Student: Our target, a cell surface protein from Bacillota, offers a face of strands where serines and threonines lie beside exposed leucine and valine. How can a nanobody cover the greasy parts and still satisfy the hydroxyls?

The target sequence: MKKRSIRTGNLFALLTPVLLICAENPIYAATTQTAGSATVSYHVDPAYQVTIPVDTSMRFNETETSYGNIVVEQAQIEDGKCIQVSLLSDLNLKNSNNSKAVIPYQILAQDEAGSRPFTSAQYTKAGEETPLTIAIKKEDWKKAAAGEYADTVTFTISYVDKSE

The starting nanobody: QVQLVESGGGLVQAGGSLRLSCTASGRGFRILQMAWFRQAPGKEREFLATVIWINGSTYYMDSVKGRFTISRDKGKNTVYLQMDSLKPEDTAVYYCTAIAIIEDPEQYWGQGTQVTVSS

Structure prediction before any mutation:
């Protein structure tokens, strides 16, 4: 049986509990980021700017307006896995006083091949971005009744196997 | 094209249960994700729950968490919504949606099924 002689006056050991507490960040030792956020919601008003009391609304008849980027801030992931970002929306800006009055729109992703409707993308590296654009057809602008229009867009973020 | 058909809606007493189903059909597609939305009269369509097809991971809005359960049957291309402890404020048209790939990912919608919860 191994024995240690512990003889020292150890009231200074009480001072070390403060250091042990600071040195012990074991809370992060189980940083099983198992879940992360499952859903990210993004409101339309600031990006689409179709709010009628504001001077900065989308210009009438503009067919494309910059919305912003999906940006991967951190990606420490396994080989063969990816981060899937999906967007769910009925793609209608709804009049606040009459939900049957709508302006249909698209959310477009811009890449090297051009623009296309965005529904889902997969990412593997921090720093990857997808610029998004709100697109409204000229015809649909002309049909719109006056009023404040908005839509709620749901983003989901999942850690999945890469799609082939 | 991909078509989504919901079923299982109806009239139910408060505190009761319903199970909704939605089946995707078409040619040469695969499902990435399916979800349920609802739209109550005079309100915006709202997201309720989603399932990631490949691994079965689920997410719920707080308003339905613990009462509603989304599940899938990959062999039948079918998503389910089990709705328990129904309340009158759950009265809405319930919509199925899917993100599916033929060439590129696209979102598809069902026609909706009415759920009415009486007091």
């Amino acid at each position: 049986m191994k024995k240690r002689s512990i003889r020292t006056g150890n009231l200074f050991a009480l001072l070390t509990p403060v250091l042990l507490i600071c040195a012990e960040n074991p809370i992060y030792a189980a940083t099983t980021q198992t879940a992360g956020s499952a859903t990210v919601s993004y409101h339309v008003d600031p990006a689409y700017q179709v709010t009628i009391p504001v001077d900065t609304s989308m210009r009438f008849n503009e067919t494309e307006t910059s919305y912003g980027n999906i940006v991967v801030e951190q990606a420490q992931i396994e080989d063969g896995k990816c981060i899937q970002v999906s967007l769910l929306s009925d793609l209608n800006l709804k009049n606040s006083n009459n939900s049957k009055a709508v302006i249909p729109y698209q959310i477009l992703a811009q890449d090297e091949a051009g623009s296309r409707p965005f529904t889902s993308a997969q990412y593997t590296k921090a720093g990857e971005e997808t610029p998004l654009t709100i697109a409204i057809k000229k015809e649909d602008w002309k049909k719109a009744a006056a009023g404040e229009y908005a839509d709620t867009v749901t983003f989901t973020i999942s850690y999945v196997d890469k799609s082939e | 094209q991909v078509q989504l058909v919901e079923s299982g809606g109806g009239l139910v007493q408060a505190g009761g249960s319903l199970r909704l189903s939605c089946t995707a059909s078409g040619r040469g597609f695969r499902i990435l994700q399916m979800a349920w939305f609802r739209q109550a009269p005079g309100k915006e369509r709202e997201f309720l729950a989603t399932v990631i097809w490949i691994n079965g991971s689920t997410y719920y809005m707080d308003s339905v968490k613990g009462r509603f359960t989304i599940s899938r049957d990959k062999g039948k291309n079918t998503v389910y919504l089990q709705m328990d402890s129904l309340k009158p404020e759950d009265t809405a048209v319930y919509y199925c949606t899917a993100i599916a790939i033929i060439e590129d990912p696209e979102q598809y919608w069902g026609q909706g099924t009415q759920v009415t919860v009486s007091s």

Tutor: We can explore that through substitutions, each made on the best design so far. All structures and binding outcomes here are predicted, and none is measured. Numbering is sequential along each chain, with no antibody scheme applied.

Student: Binder E106, in CDR3, grazes target T119. What does E to Y at position 106 do?

Tutor: Computed binding goes down. Tyrosine also just brushes T119, so the larger ring seems to add bulk without gaining useful contact.

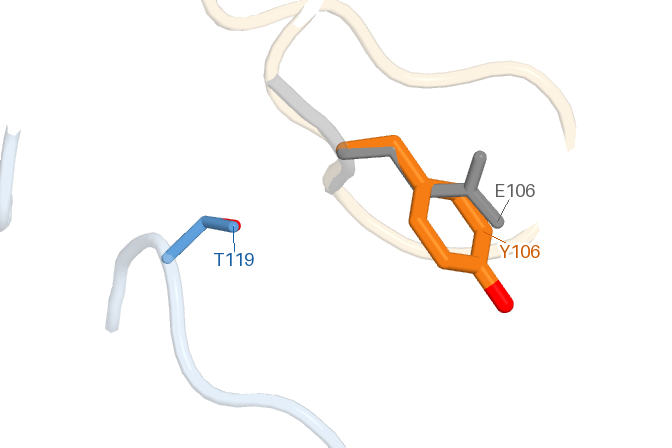
E to Y at position 106 near target T119, with the old side chain gray, the new one orange and target residues blue. Here and below, any dashes link polar atoms that lie close in one sampled model; a bond that most other predictions lack is treated as absent in the text.

Student: Binder Y59 in CDR2 has no consistent partner, while in CDR3, T97 skims target L88 and Q107 rests against it. What about Y to L at position 59, T to K at position 97 and Q to L at position 107 together?

Tutor: They are expected to reduce affinity greatly, and the complex cannot be modelled reliably. A charged lysine beside a leucine could be costly, but no single substitution can be blamed.

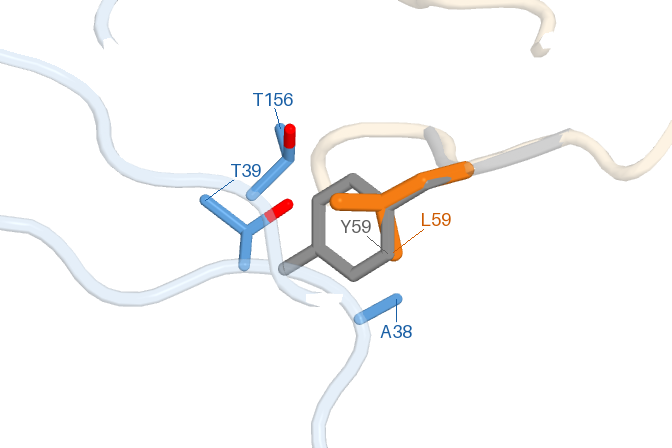
Y to L at position 59, overlaid on the earlier pose, with target A38, T39 and T156.

Student: In CDR1, binder R30 lightly touches target S163 and E164. And R to K at position 30?

Tutor: Computed binding goes up, making this the best design so far. Lysine keeps the positive charge and grazes only E164. Such faint contact doesn't explain the gain.

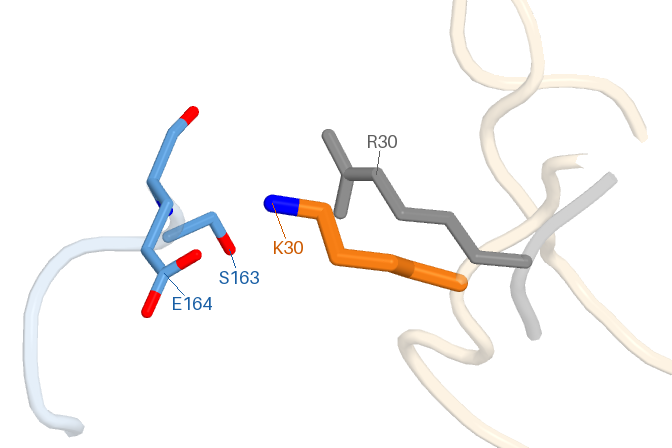
R to K at position 30, with target S163 and E164.

Student: With K30 carried forward, consider I to T at position 52. This CDR2 isoleucine lies against target S158.

Tutor: That is expected to reduce affinity sharply, and no dependable pose emerges. Threonine is smaller and more polar, so in this version of the loop it may give up packing without placing its hydroxyl usefully.

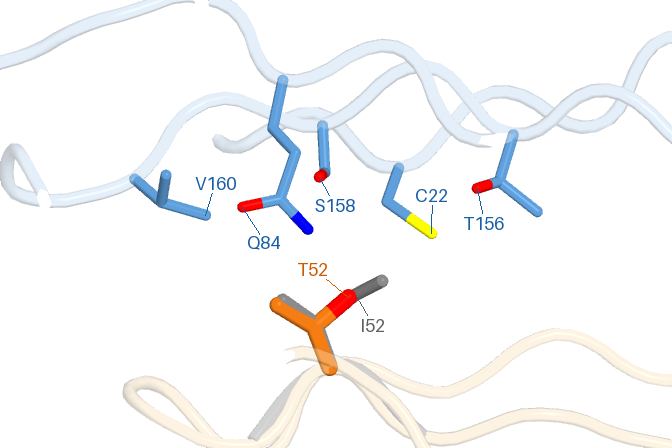
I to T at position 52, overlaid on the earlier pose, with target Q84, T156, S158 and V160.

Student: Binder Q33 in CDR1 hydrogen bonds to target S86 and T156. What happens with Q to S at position 33?

Tutor: Computed binding goes far down, leaving the binder's placement uncertain. Serine can hydrogen bond too, but it is probably too short to bridge those two hydroxyls.

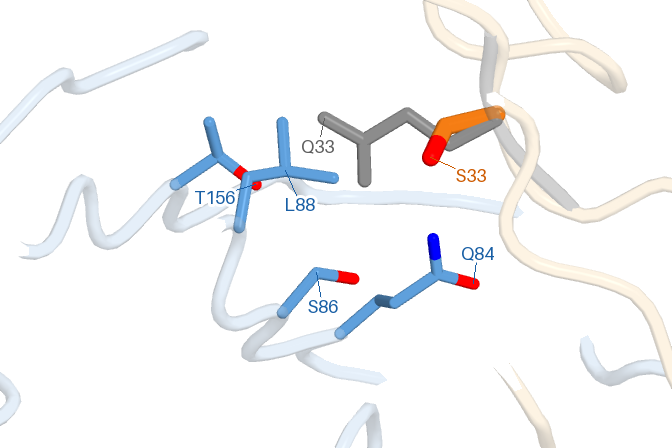
Q to S at position 33, overlaid on the earlier pose, with target Q84, S86, L88 and T156.

Student: In the current model, binder Y59 leans on target L20 and C22. How does Y to F at position 59 fare?

Tutor: It is expected to reduce affinity greatly, with no trustworthy pose. Only a hydroxyl is removed, which suggests that group matters, though the contacts don't show why.

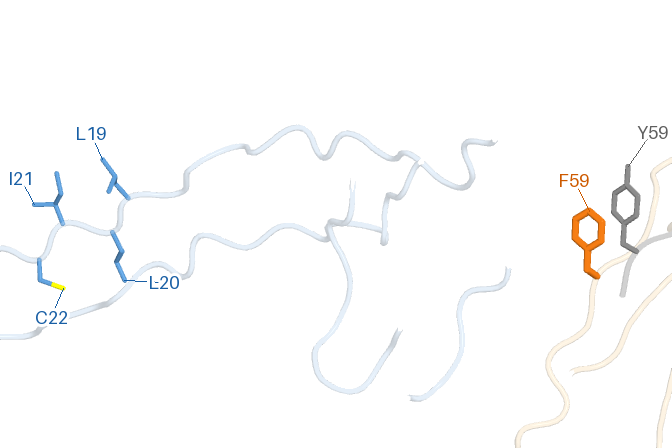
Y to F at position 59, with target L19, L20, I21 and C22.

Student: Binder E103 in CDR3 makes no lasting contact with the target. What of E to G at position 103?

Tutor: This is expected to enhance affinity, and it becomes the best design so far. Glycine makes no lasting contact either, so the effect is presumably indirect. Added backbone freedom might help the neighboring binder D104 and P105 meet target R116 and T119.

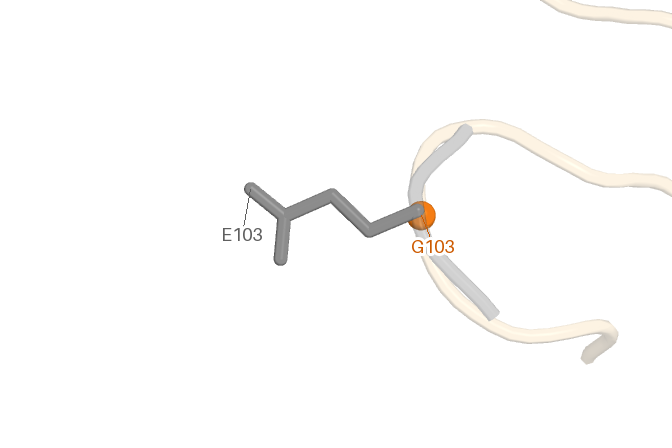
E to G at position 103, with no target residue close enough to draw.

Student: Now we have K30 and G103. Binder I54 in CDR2 sits against target V160 and D161. What follows from I to G at position 54?

Tutor: Computed binding goes down. Glycine has no steady partner, and although binder E44 loses an unfavorable approach to target D151, that apparently doesn't repay the lost packing in this setting.

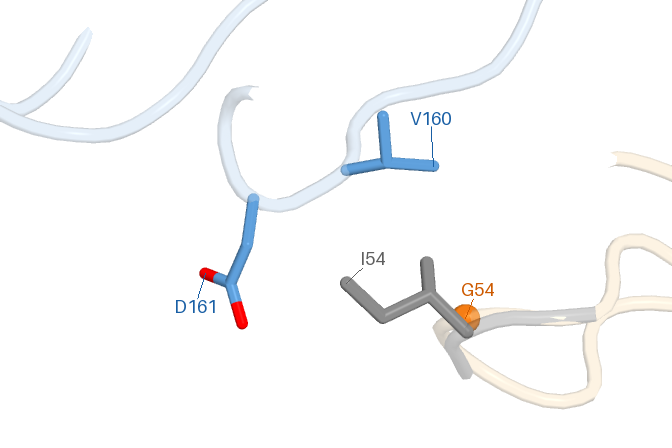
I to G at position 54, with target V160 and D161.

Student: Binder Y59 now rests on target L20 alone. What about Y to R at position 59?

Tutor: Computed binding goes down steeply. Arginine finds no stable contact, even though binder I99 gains packing with target S120, and binder W109 with target S89. A flexible, charged chain seems a poor stand-in for tyrosine's ring and hydroxyl.

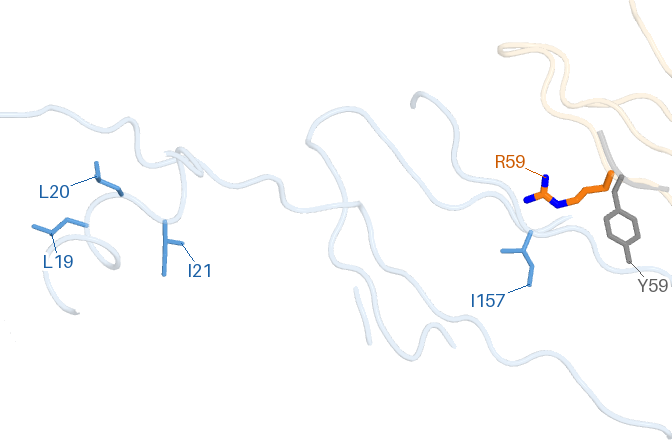
Y to R at position 59, with target L19, L20, I21 and I157.

Student: Binder N55 in CDR2 hydrogen bonds to the backbone of target Y159. And N to D at position 55?

Tutor: Computed binding stays about level, so N55 remains. Aspartate loses the hydrogen bond and merely brushes target Y159 and V160, suggesting that the bond contributes little overall.

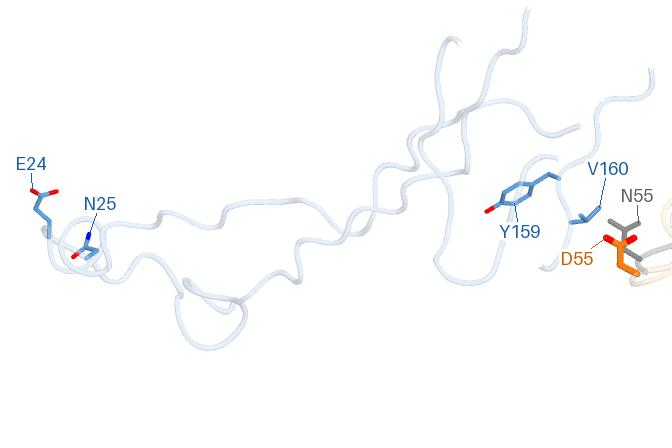
N to D at position 55, with target E24, N25, Y159 and V160.

Student: Binder E106 still grazes target T119. What does E to H at position 106 give?

Tutor: A large drop in computed binding. Histidine touches T119 just as faintly, while binder Q107 loses a hydrogen bond to the backbone of target S89. A ring here may disturb how CDR3 sits, which would fit the tyrosine variant too.

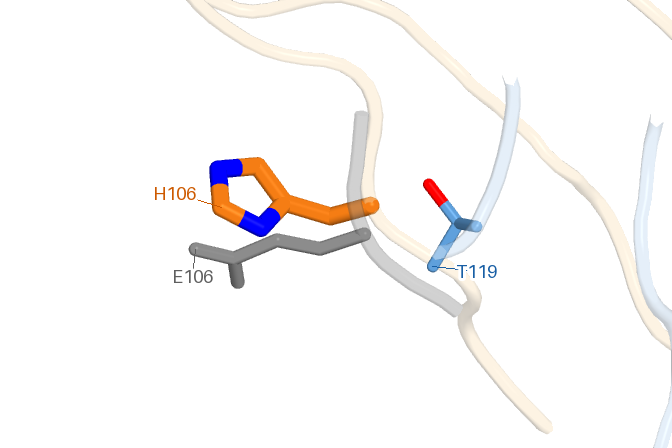
E to H at position 106, with target T119.

Student: Binder I99 in CDR3 nestles against target L88 and T119. How about I to L at position 99?

Tutor: Computed binding goes far down, and the model offers no convincing pose. Leucine is equally large and greasy but branches farther from the backbone, so shape probably matters here.

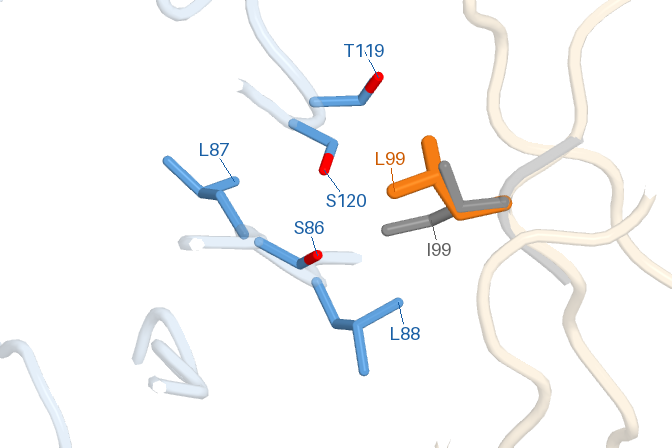
I to L at position 99, overlaid on the earlier pose, with target S86, L88, T119 and S120.

Student: Take E to Q at position 106, replacing that glutamate at the edge of target T119.

Tutor: Predicted affinity is essentially unchanged, and E106 stays. Glutamine makes the same glancing contact. The negative charge therefore looks dispensable, and a flexible polar chain seems to suit this spot better than either ring.

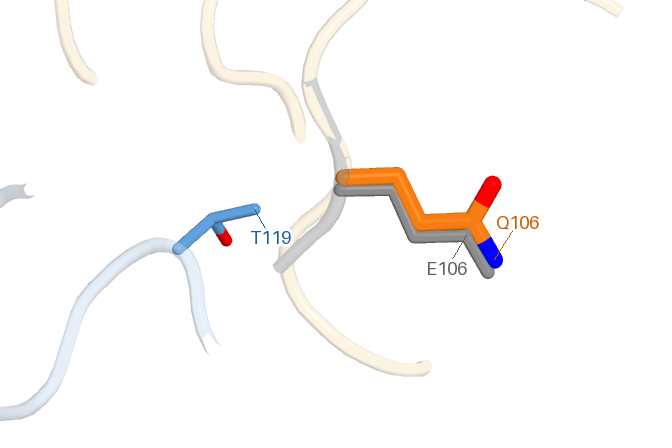
E to Q at position 106, with target T119.

Student: Binder T50 in CDR2 just reaches target L88 and T156. What comes of T to I at position 50?

Tutor: It is expected to reduce affinity substantially, and the docking becomes unreliable. Isoleucine might seem a natural partner for leucine, but it may crowd this spot or remove a useful hydroxyl.

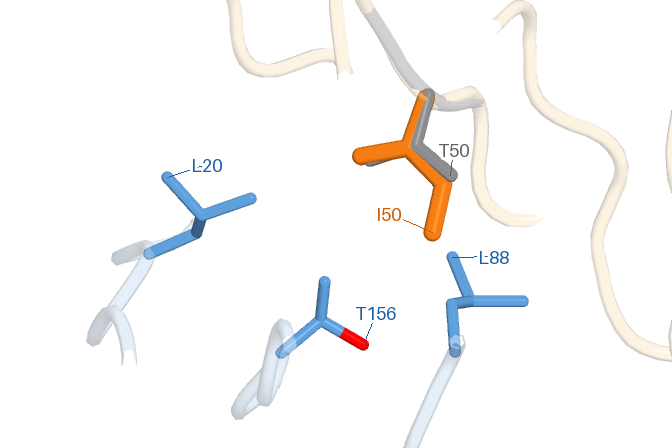
T to I at position 50, overlaid on the earlier pose, with target L20, L88 and T156.

Student: Binder Q33 bonds to target S86 and T156, binder S57 in CDR2 skims target C22 and E24, and binder T97 skims target L88. What about Q to N at position 33, S to M at position 57 and T to L at position 97?

Tutor: Together they send computed binding far down, without a credible pose. Shortening residue 33 is a suspect, given the serine variant, but the other substitutions could also be responsible.

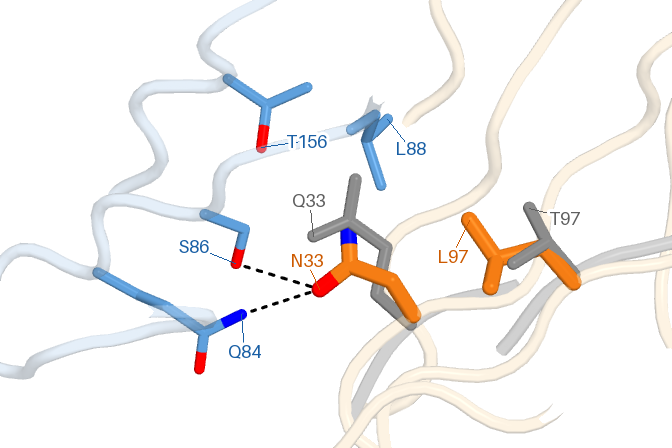
Q to N at position 33 and T to L at position 97, with target Q84, S86, L88 and T156.

Student: Return to binder I99, against target L88 and T119. What does I to M at position 99 do?

Tutor: Computed binding goes down heavily, and the pose is again uncertain. Like leucine, methionine lacks isoleucine's branch near the backbone, so being hydrophobic appears insufficient.

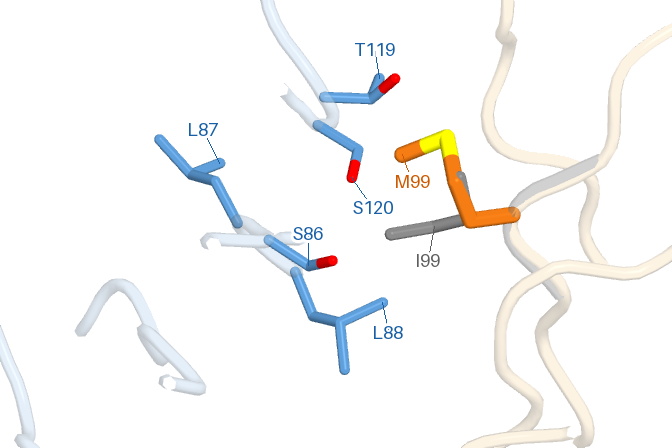
I to M at position 99, overlaid on the earlier pose, with target S86, L88, T119 and S120.

Student: In CDR2, I52 contacts target S158, I54 covers target V160 and D161, and N55 bonds to the backbone of target Y159. Suppose we combine I to T at position 52, I to G at position 54 and N to D at position 55?

Tutor: The combination is expected to enhance affinity and becomes the best design so far, although none of the three helps alone. T52 both packs against and hydrogen bonds to target S158. G54 only grazes target V160, while D55 settles against it.

In CDR1, the backbone of L32 and residue Q33 gain hydrogen bonds to target Q84, and Q33 adds packing on target S86. Binder F47 and Q107 stop packing against target L88, and binder E44 no longer lies near the like charge of target D151. Perhaps glycine lets the loop rearrange so that threonine can use its hydroxyl, but the credit belongs to the set.

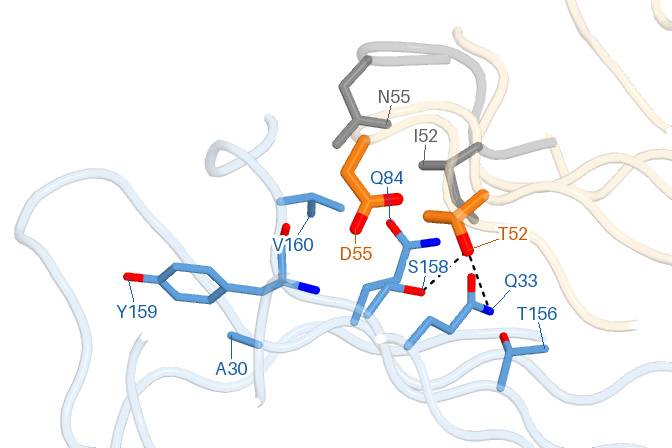
I to T at position 52 and N to D at position 55, with target Q84, T156, S158, Y159 and V160.

Student: Binder D55 now meets target V160, T58 in CDR2 has no regular partner, and I99 contacts target L88 and T119. What about D to F at position 55, T to E at position 58 and I to Y at position 99?

Tutor: These are expected to reduce affinity greatly, and no reliable complex is predicted. Losing isoleucine at 99 fits the earlier variants, though its share cannot be separated here.

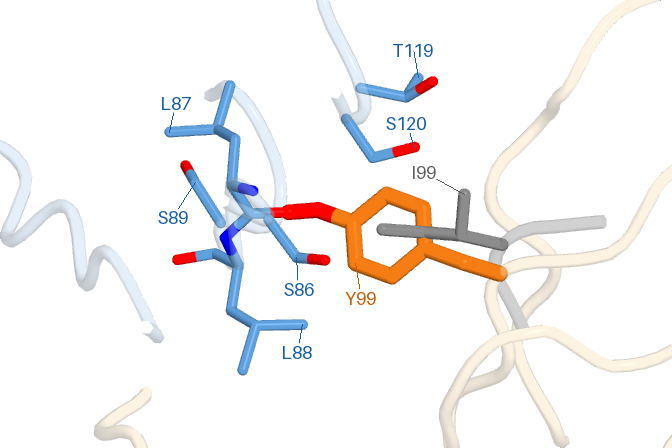
I to Y at position 99, with target S86, L88, S89, T119 and S120.

Student: Which design is best overall?

Tutor: The one carrying K30, T52, G54, D55 and G103. Its computed binding is far above the starting nanobody's, and its interface is predicted with confidence.

Its sequence: QVQLVESGGGLVQAGGSLRLSCTASGRGFKILQMAWFRQAPGKEREFLATVTWGDGSTYYMDSVKGRFTISRDKGKNTVYLQMDSLKPEDTAVYYCTAIAIIGDPEQYWGQGTQVTVSS

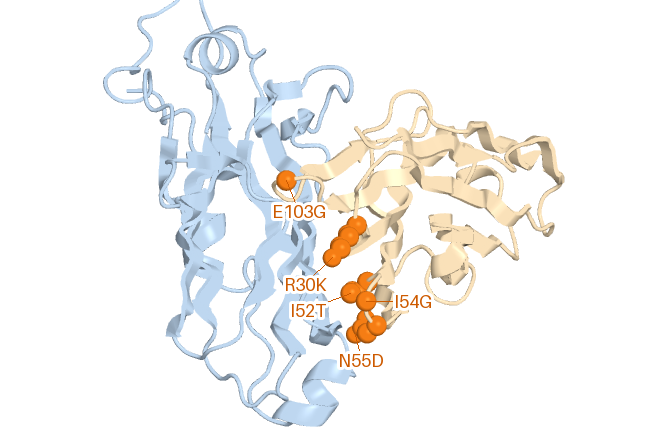
The final complex, with the target pale blue, the binder pale orange and side chains that differ from the start as orange spheres.

Student: So what does this target want from a binder?

Tutor: The predictions favor polar groups with the reach to meet its strands. Binder Q33 bonds to target Q84, S86 and T156, and binder T52 to target S158, though threonine is favored only alongside G54 and D55. They also favor a close fit around target L88, supplied by binder A35, F37, T50 and the branched I99.

Around that center, binder D104 forms a salt bridge with target R116, the backbone of binder P105 bonds to target T119, and binder F47 and Y59 rest on target T154. Framework R45 and W109 lie against target D90. Apart from the salt bridge's obvious need for opposite charges, what these supporting positions require is mostly untested, although tyrosine is preferred at 59. Lysine at 30 and glycine at 103 are favored despite little or no contact.

The predictions argue against shortening Q33, replacing I99 or Y59, putting isoleucine at 50 or a ring at 106, and trimming I52 or I54 in isolation.